# Design review: a minibinder against a leucine-rich repeat domain

This site posed a problem of mixed chemistry. Its strands interspersed aromatic and aliphatic side chains with polar ones, and its loops carried charges of both signs, so a binder had to cover greasy patches without leaving polar groups unpaired. The target was a leucine-rich repeat domain of an L domain-like protein from Heracleum sosnowskyi.

Target sequence: MLGLKECFVEGQISRRLPPEEVNVLREIADQLRKKDWNFSVNPCDENHPNWNTPNIKSRPQYNNSVICSCSFPGGICHIEMIFLKGQDLDGIPPPSLAKLPYIKQIDLTRNYLHGTIPNEWASTKLELMSFIVNRLSGPIPGYIGNISTLKYLSLEHNMFRGSVPAELGKLVNLQNL

Starting minibinder, 73 residues: DHDPVDVWKIQDIAAYLDDKLGTPVYAELKKDNTIWLVTDSDDTDEVRRLYEKELKRKGLEKKYRVRARKEEN

The predicted pose of the binder on its target:
Amino acid sequence: MLGLKECFVEGQISRRLPPEEVNVLREIADQLRKKDWNFSVNPCDENHPNWNTPNIKSRPQYNNSVICSCSFPGGICHIEMIFLKGQDLDGIPPPSLAKLPYIKQIDLTRNYLHGTIPNEWASTKLELMSFIVNRLSGPIPGYIGNISTLKYLSLEHNMFRGSVPAELGKLVNLQNL
Amino acid sequence: DHDPVDVWKIQDIAAYLDDKLGTPVYAELKKDNTIWLVTDSDDTDEVRRLYEKELKRKGLEKKYRVRARKEEN
């Protein structure tokens, strides 16, 4: 990653999230039907908590956040982890997550998400994916087996039908199902 | 230092009970392998028993101890 990609961001020396990833986060919010991320705050700002996601009053005090990796040259950060647990989200698992080039972990525990895991996610380097206690349905997609980096997968307590796809046997590093 | 897979399973069970019971249930795993359940339920023994049942289903019942307390105001 050479400085040419960053040459037009004057005065931005540290912890900068590329605008295209901010736009992807807007798409993710729409797909999740999440309405309360504050896009006037840089989610990668070291001097503020990662994006404040207040717990819903009737839910446990989950530690929800958007976590950045900022070890890149030129003060560049990338979205690495998204935790949105117990937020009563009623959208879908966001296909646009696959547009985040460094995404490693997604935890959407205890929501009301419907649909299935998007096939776009097959191109990700996700290491951890949790959808426990949601409303996901249909067969468990076999293309999850293409996410060769996956170590932790939790799909319990959804509305999935059928058997676990044989393709998941390709995940030699998977430590939980 | 706990096995990350175990930590995940421990928190998954808490999320399941939170939904099943309709009351907050949160798990705090301590260094001595005690799982402290924090809940708004008045029947903390029932929360603990249900949690232990799920912990057994995950094969973790001999590794971790479970305690429960009501959330303090």
């Amino acid at each position: 990653m050479l400085g040419l990609k960053e040459c037009f961001v004057e005065g931005q020396i540290s912890r900068r999230l590329p605008p295209e990833e901010v736009n992807v986060l807007r798409e993710i919010a729409d797909q999740l039907r999440k309405k309360d991320w504050n896009f006037s705050v840089n989610p990668c700002d070291e001097n503020h908590p990662n994006w404040n996601t207040p717990n819903i009053k009737s839910r446990p005090q989950y530690n929800n956040s958007v976590i950045c990796s900022c070890s890149f040259p030129g003060g560049i950060c990338h979205i690495e982890m998204i935790f949105l647990k117990g937020q009563d989200l009623d959208g879908i698992p966001p296909p646009s997550l696959a547009k985040l080039p460094y995404i490693k972990q997604i935890d959407l525990t205890r929501n009301y998400l419907h649909g299935t895991i998007p096939n776009e996610w097959a191109s990700t380097k996700l290491e951890l994916m949790s959808f426990i206690v949601n409303r996901l349905s249909g067969p468990i997609p076999g293309y999850i087996g293409n996410i060769s980096t996956l170590k932790y997968l939790s799909l319990e307590h959804n509305m999935f039908r059928g058997s676990v796809p044989a393709e998941l046997g390709k995940l030699v590093n998977l430590q939980n199902l | 230092d706990h096995d990350p897979v175990d930590v995940w399973k421990i928190q998954d069970i808490a999320a399941y009970l939170d939904d099943k019971l309709g009351t907050p249930v949160y798990a705090e795993l301590k260094k001595d392998n005690t799982i402290w359940l924090v809940t708004d339920s008045d029947d903390t023994d029932e929360v603990r028993r249900l949690y232990e049942k799920e912990l057994k289903r995950k094969g973790l019942e001999k590794k971790y101890r479970v305690r429960a307390r009501k959330e303090e105001n």

Every structure and binding outcome here was computed, and none was measured. Each variant was compared with the best design up to that point, called the parent sequence.

## The first helix and the loop beyond it

The first variant combined V5L, D18N and D19V. Binder Val5 had rested against target Tyr152 and Gln175, while both aspartates formed salt bridges with target Arg110, and Asp19 also touched target Val133. Frankly, the mutant looked like a large step backward in predicted binding. It could not be placed reliably on the target. Neutralizing both partners of Arg110 was a plausible cause, though the mutations were not separated.

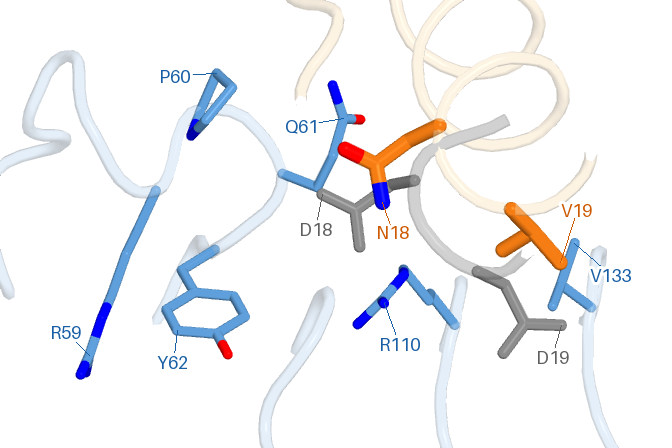
Binder mutations D18N and D19V near target Arg110 and Val133, with old side chains in gray, new ones in orange and target residues in blue. In every panel, a dashed line is a polar contact in that particular model; the description keeps to bonds found in a majority of the models.

Y16E, P24L and V25G came next. Binder Tyr16 had leaned on target His157 and Pro24 on target Ser58 and Arg59, while Val25, in the first strand, had no consistent partner. The variant's predicted affinity sank far below that of the parent sequence. No dependable binding mode emerged. Glycine may have loosened the strand, or glutamate may have suited the His157 patch poorly.

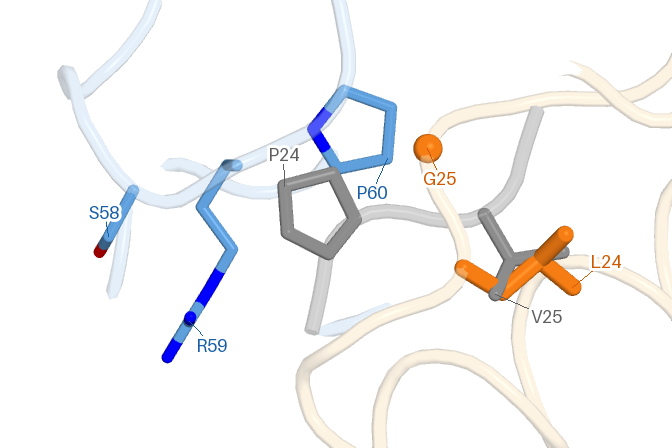
P24L and V25G, laid onto the parent's pose, beside target Ser58, Arg59 and Pro60.

K9R, A15Q and D18M all lay in the first helix. Binder Lys9 had touched target Asn176, Ala15 had grazed target Tyr62, Thr109, Arg110 and Val133, and Asp18 had paired with Arg110. Predicted affinity for this variant went down sharply, and its position on the target was uncertain. The lost salt bridge was again a suspect, as was crowding by glutamine at position 15.

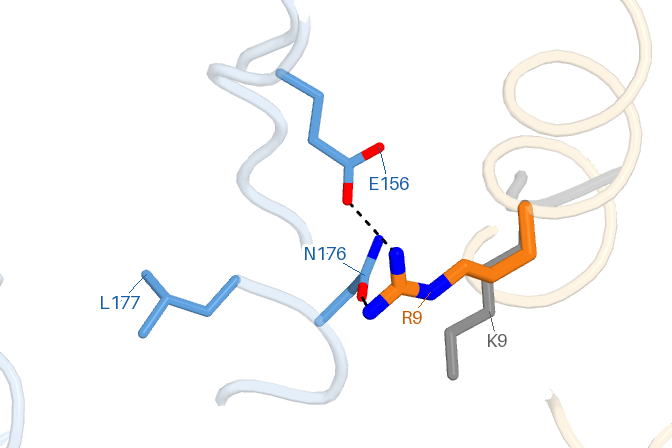
K9R with target Glu156, Asn176 and Leu177.

Y16V alone replaced the binder ring lying against target His157 with a small branched side chain. Under this mutation, modelled affinity held about steady, and the parent sequence was retained. Val16 kept the His157 contact and also reached target Ile132, which suggested that this patch did not require an aromatic partner.

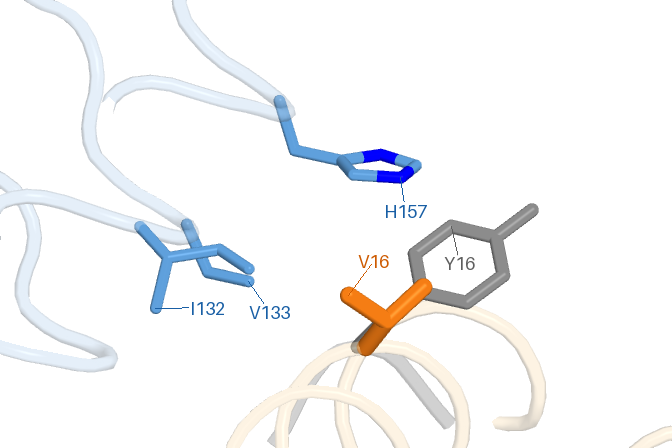
Y16V with target Ile132, Val133 and His157.

Another variant joined Q11T, D19W and P24L. Binder Gln11 had lacked a stable contact, Asp19 had met target Arg110 and Val133, and Pro24 had sat against target Ser58 and Arg59. As for this combination, it was predicted to bind more tightly, and it became the parent sequence.

Trp19 lay against Arg110 and Val133 without the old salt bridge, Leu24 touched Arg59, and Thr11 brushed target Lys85. Binder Lys9 and Asp12 gained contact with target Tyr152, and Lys9 hydrogen-bonded to the backbone of target Gln175. An indole can cover both an arginine and a valine, which may have repaid the lost charge pair, but no single mutation could be credited.

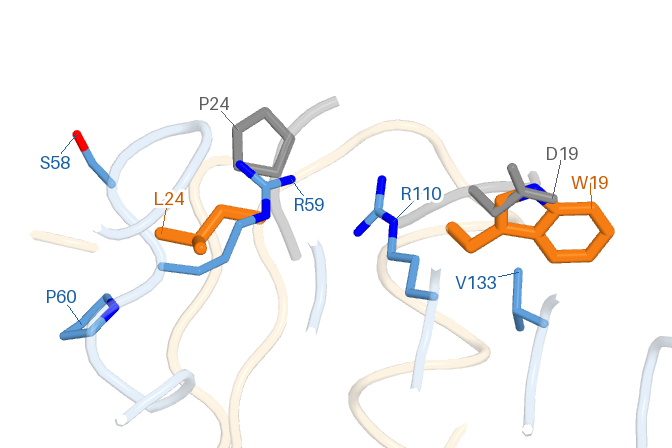
D19W and P24L with target Ser58, Arg59, Pro60, Arg110 and Val133.

## The strand surface and its bordering loops

W8Y, D18N and K58E altered separate patches. Binder Trp8 had lain on target Leu128 and Tyr152, Asp18 now bridged target Arg59 and Arg110, and Lys58, in the second helix, paired with target Glu156. Between this variant and the parent sequence, the predicted advantage went to the parent by a wide margin. No convincing complex formed. The smaller ring, the neutralized aspartate and an acid facing Glu156 could each have contributed.

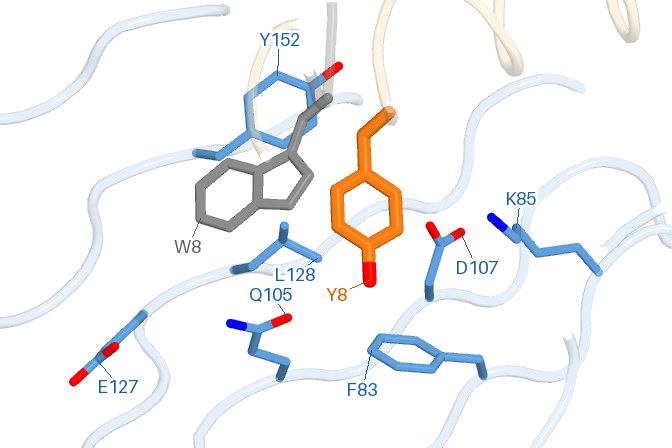
W8Y among target Phe83, Gln105, Asp107, Leu128 and Tyr152.

A15S added a hydroxyl to a binder residue that only skimmed target Tyr62 and Thr109. The mutant looked like an improvement in predicted binding and was carried forward. Ser15 made only glancing contact with target Thr109 and Arg110, so the contacts did not explain the gain. A small polar group may simply have suited these polar surroundings.

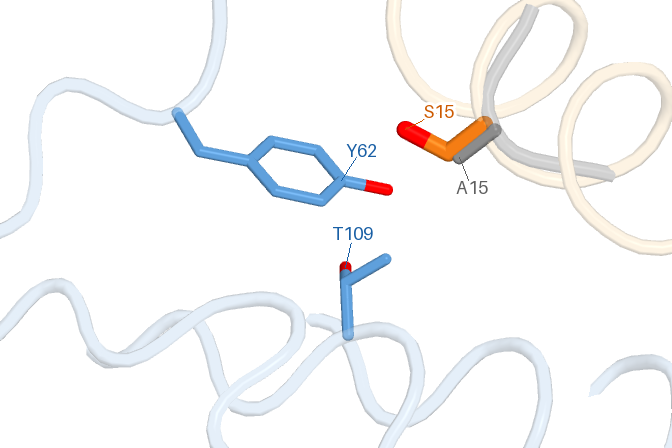
A15S beside target Tyr62 and Thr109.

L24Y put an aromatic ring in the binder loop, where leucine had rested on target Arg59. The variant's computed affinity fell below that of the parent sequence, and leucine stayed. Tyr24 touched target Arg59 and Tyr62, and binder Asp12, Ser15 and Asp18 gained hydrogen bonds to target Ser154, Gln61 and Tyr62, respectively. However, binder Val5 lost target Lys151 and Tyr152, and Trp8 lost target Phe83. The new polar contacts apparently did not repay the packing lost near the start of the helix.

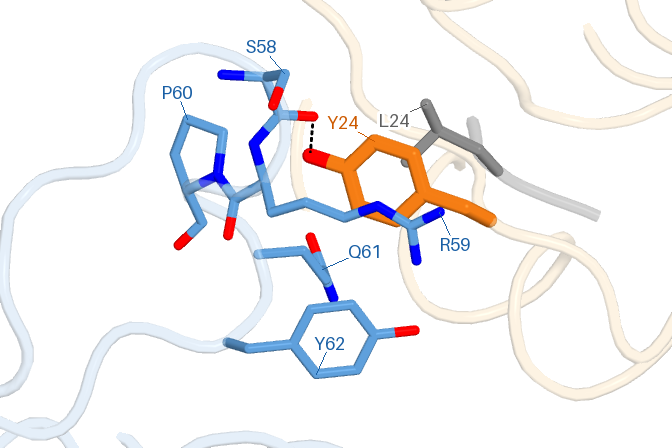
L24Y along the target loop from Ser58 to Tyr62.

K9V shortened a binder side chain that had reached target Tyr152 and Gln175. Predicted affinity for the variant went down, so lysine was kept. Val9 still met Tyr152 but no longer Gln175. Its shorter reach, missing charge or weaker preference for a helix could account for the decline.

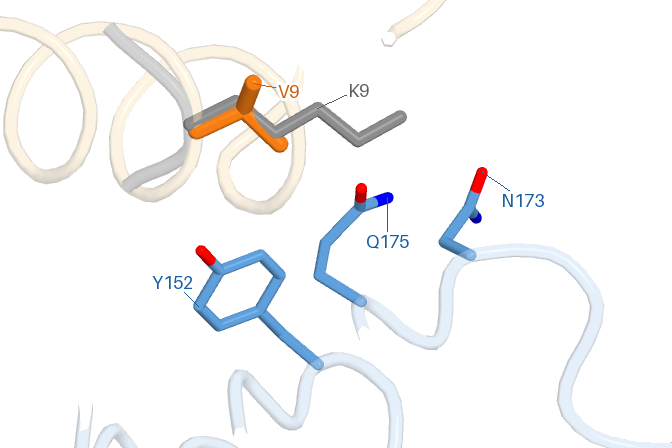
K9V with target Tyr152, Asn173 and Gln175.

## Along the helical face

V5N, Y16Q and K58N introduced neutral amides. Binder Val5 had contacted target Lys151 and Tyr152, Tyr16 had met target His157, and Lys58 had paired with target Glu156. Under these mutations, expected affinity dropped steeply, and the binder found no settled placement. Trading hydrophobic packing for polar groups while removing a salt bridge was probably too costly, though the share of each remained unknown.

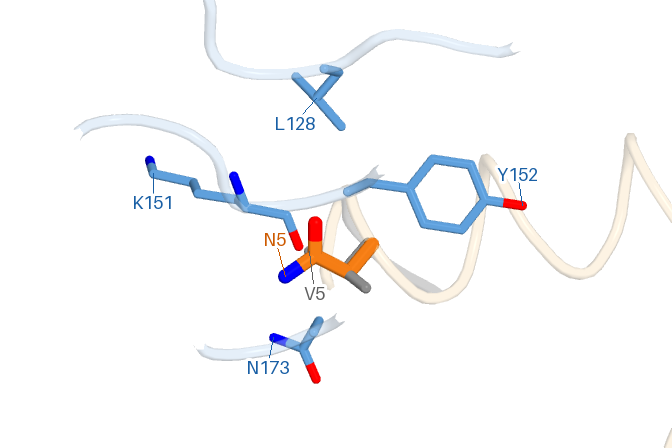
V5N, laid onto the parent's pose, near target Leu128, Lys151, Tyr152 and Asn173.

K9Y, S15Y and W19I redistributed bulk along the first helix. Binder Lys9 had touched target Tyr152 and Gln175, Ser15 had skimmed target Thr109 and Arg110, and Trp19 had covered target Arg110 and Val133. With this set, the binder was predicted to hold the target far more loosely. There was no trustworthy pose to inspect. Tyrosine may have been too large for position 15, echoing the earlier glutamine, and isoleucine lacked the broad face of tryptophan.

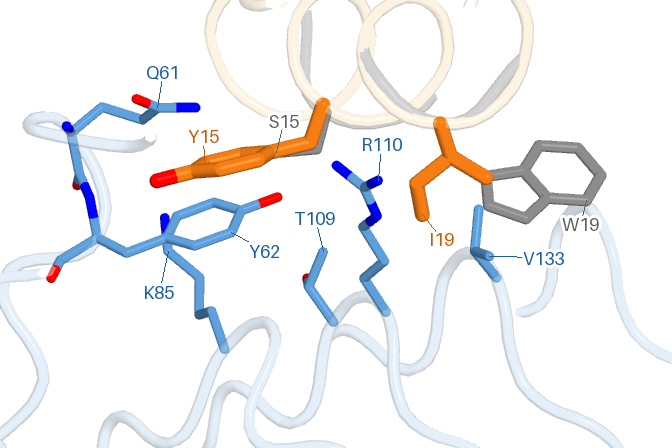
S15Y and W19I, laid onto the parent's pose, near target Tyr62, Thr109, Arg110 and Val133.

D18G alone removed the binder carboxylate paired with target Arg110. Set against the parent sequence, the variant was at a large disadvantage in predicted binding and could not be positioned with confidence. This isolated position 18 as important. Glycine can also destabilize a helix, but variants carrying asparagine or methionine here had likewise fared very poorly, making the lost charge the simplest shared explanation.

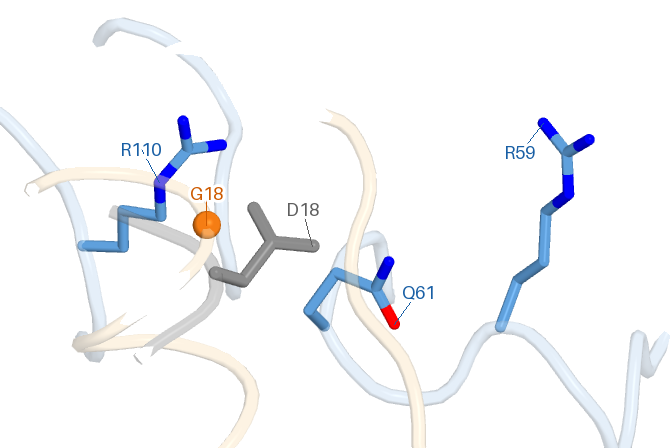
D18G with target Arg59, Gln61 and Arg110.

## The two ends of the interface

P4I changed the start of the binder's first helix, where proline had scarcely reached target Leu128. This mutant looked like a step forward in modelled binding and became the parent sequence. Ile4 made full contact with Leu128, probably extending the hydrophobic patch around binder Trp8.

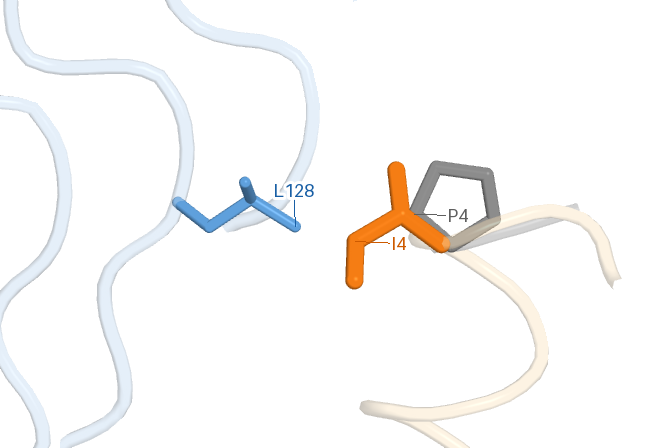
P4I beside target Leu128.

L24Y was then combined with Y26N and E71R. Binder Leu24 had touched target Arg59, Tyr26 in the first strand had touched target Gln61, and Glu71, in a loop, had no regular partner. The variant's predicted affinity rose above that of the parent sequence, and all three mutations were kept.

Tyr24 now lay against target Pro60 and Gln61, Asn26 retained Gln61, and Arg71 grazed Pro60. Binder Asp12 gained a hydrogen bond to target Thr109, and Ser15 both touched and hydrogen-bonded to target Tyr62, while Asp18 gave up its pairing with target Arg59. Since L24Y alone had been unfavorable in an earlier parent, its value seemed to depend on context. A smaller residue at position 26 may have let the ring settle differently, but no variant isolated that effect.

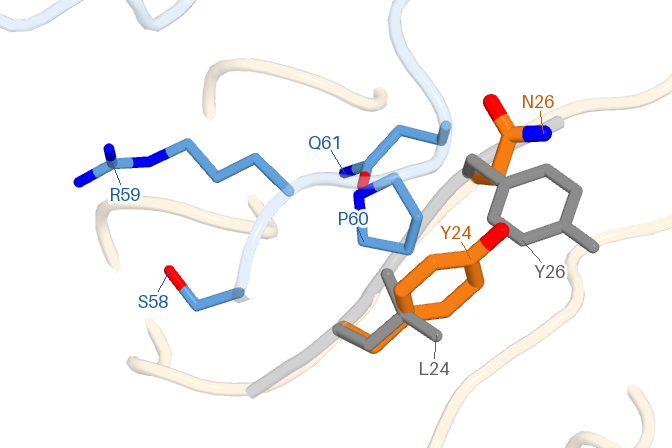
L24Y and Y26N with target Ser58, Arg59, Pro60 and Gln61.

V5T swapped a methyl for a hydroxyl where the binder met target Lys151 and Tyr152. Predicted affinity stayed about the same, and valine remained. Thr5 preserved both contacts, suggesting that the similar branched shape was sufficient.

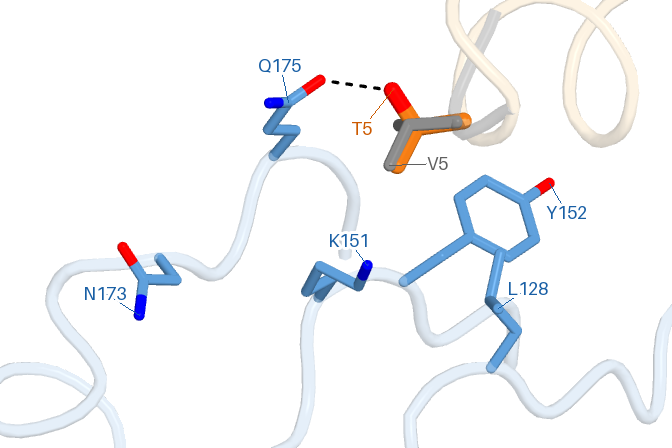
V5T near target Leu128, Lys151 and Tyr152.

K9R, this time alone, changed the binder lysine resting on target Tyr152. Under this mutation, computed affinity was essentially level, and the parent sequence stood. Arg9 made the same contact. Together with K9V, this suggested a preference for a long, positively charged side chain, and it pointed to A15Q or D18M as the likelier trouble in the earlier combination.

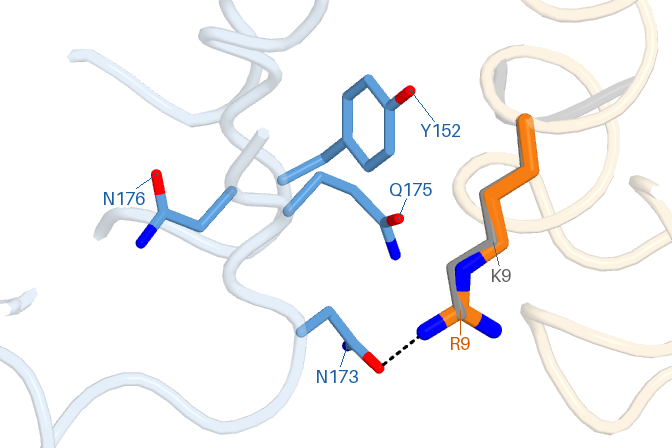
K9R with target Tyr152, Asn173, Gln175 and Asn176.

Y24V, N26Y and E46R altered the binder's loop, first strand and second helix. Tyr24 had covered target Pro60 and Gln61, Asn26 had touched Gln61, and Glu46 had made no lasting target contact. As for this variant, it was predicted to bind more loosely and was not kept. Val24 contacted target Arg59 instead, Tyr26 stayed on Gln61, and Arg46 found no steady partner. Binder Asp18 regained its salt bridge to Arg59, but Ser15 lost its hold on target Tyr62. This partial reversal supported the idea that positions 24 and 26 worked together.

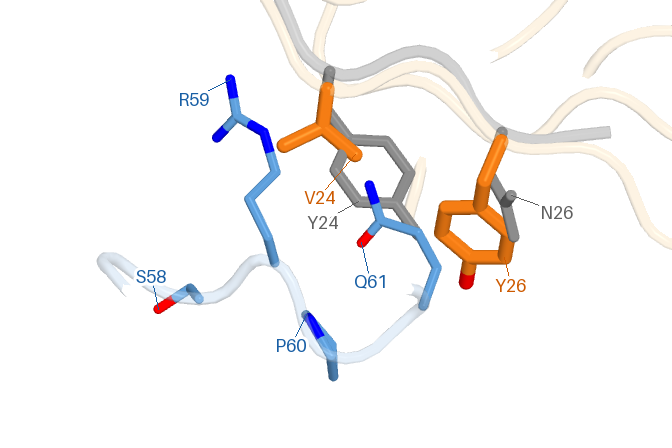
Y24V and N26Y with target Ser58, Arg59, Pro60 and Gln61.

## The whole interface

The best design carried P4I, Q11T, A15S, D19W, P24Y, Y26N and E71R. Its predicted binding was far better than that of the starting design, and its interface was modelled with confidence.

Final sequence: DHDIVDVWKITDIASYLDWKLGTYVNAELKKDNTIWLVTDSDDTDEVRRLYEKELKRKGLEKKYRVRARKREN

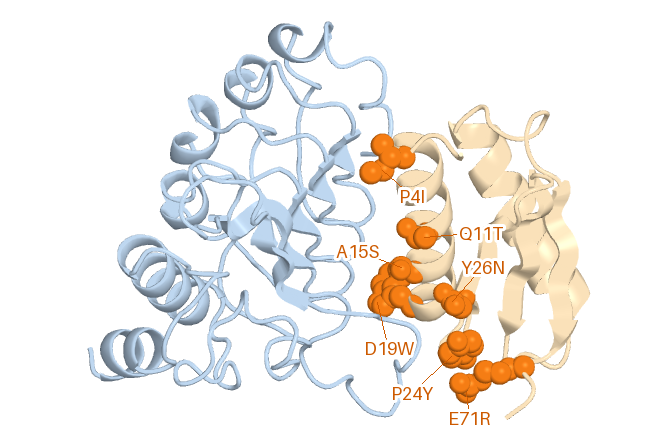
The final complex, with the target in pale blue, the binder in pale orange and side chains that differ from the start as orange spheres.

The predictions favored a helix with hydrophobic packing against the target's strands. Binder Trp8 sat at the center of that patch, against target residues including Phe83, Leu128, Met129 and Tyr152, although it was never mutated alone. Beside it, position 4 favored isoleucine over proline, position 5 accepted valine or threonine, and position 9 preferred lysine or arginine to valine. Binder Asp12 hydrogen-bonded to target Thr109, Ser130 and Tyr152, but it lay near the like charge of target Asp107, and alternatives went untested.

Toward the target's loops, the predictions favored binder Asp18 paired with target Arg110 and a small serine at position 15 beside target Tyr62. Position 16 accepted tyrosine or valine against target His157. With support only from combined mutations, they also favored binder Trp19 over target Arg110 and Val133, Tyr24 with Asn26 along target Pro60 and Gln61, and Lys58 opposite target Glu156. They argued against removing the acid at position 18 and, less directly, against bulk at position 15, losing the positive charge at position 58, or gaining loop hydrogen bonds at the expense of the packing around binder Val5 and Trp8.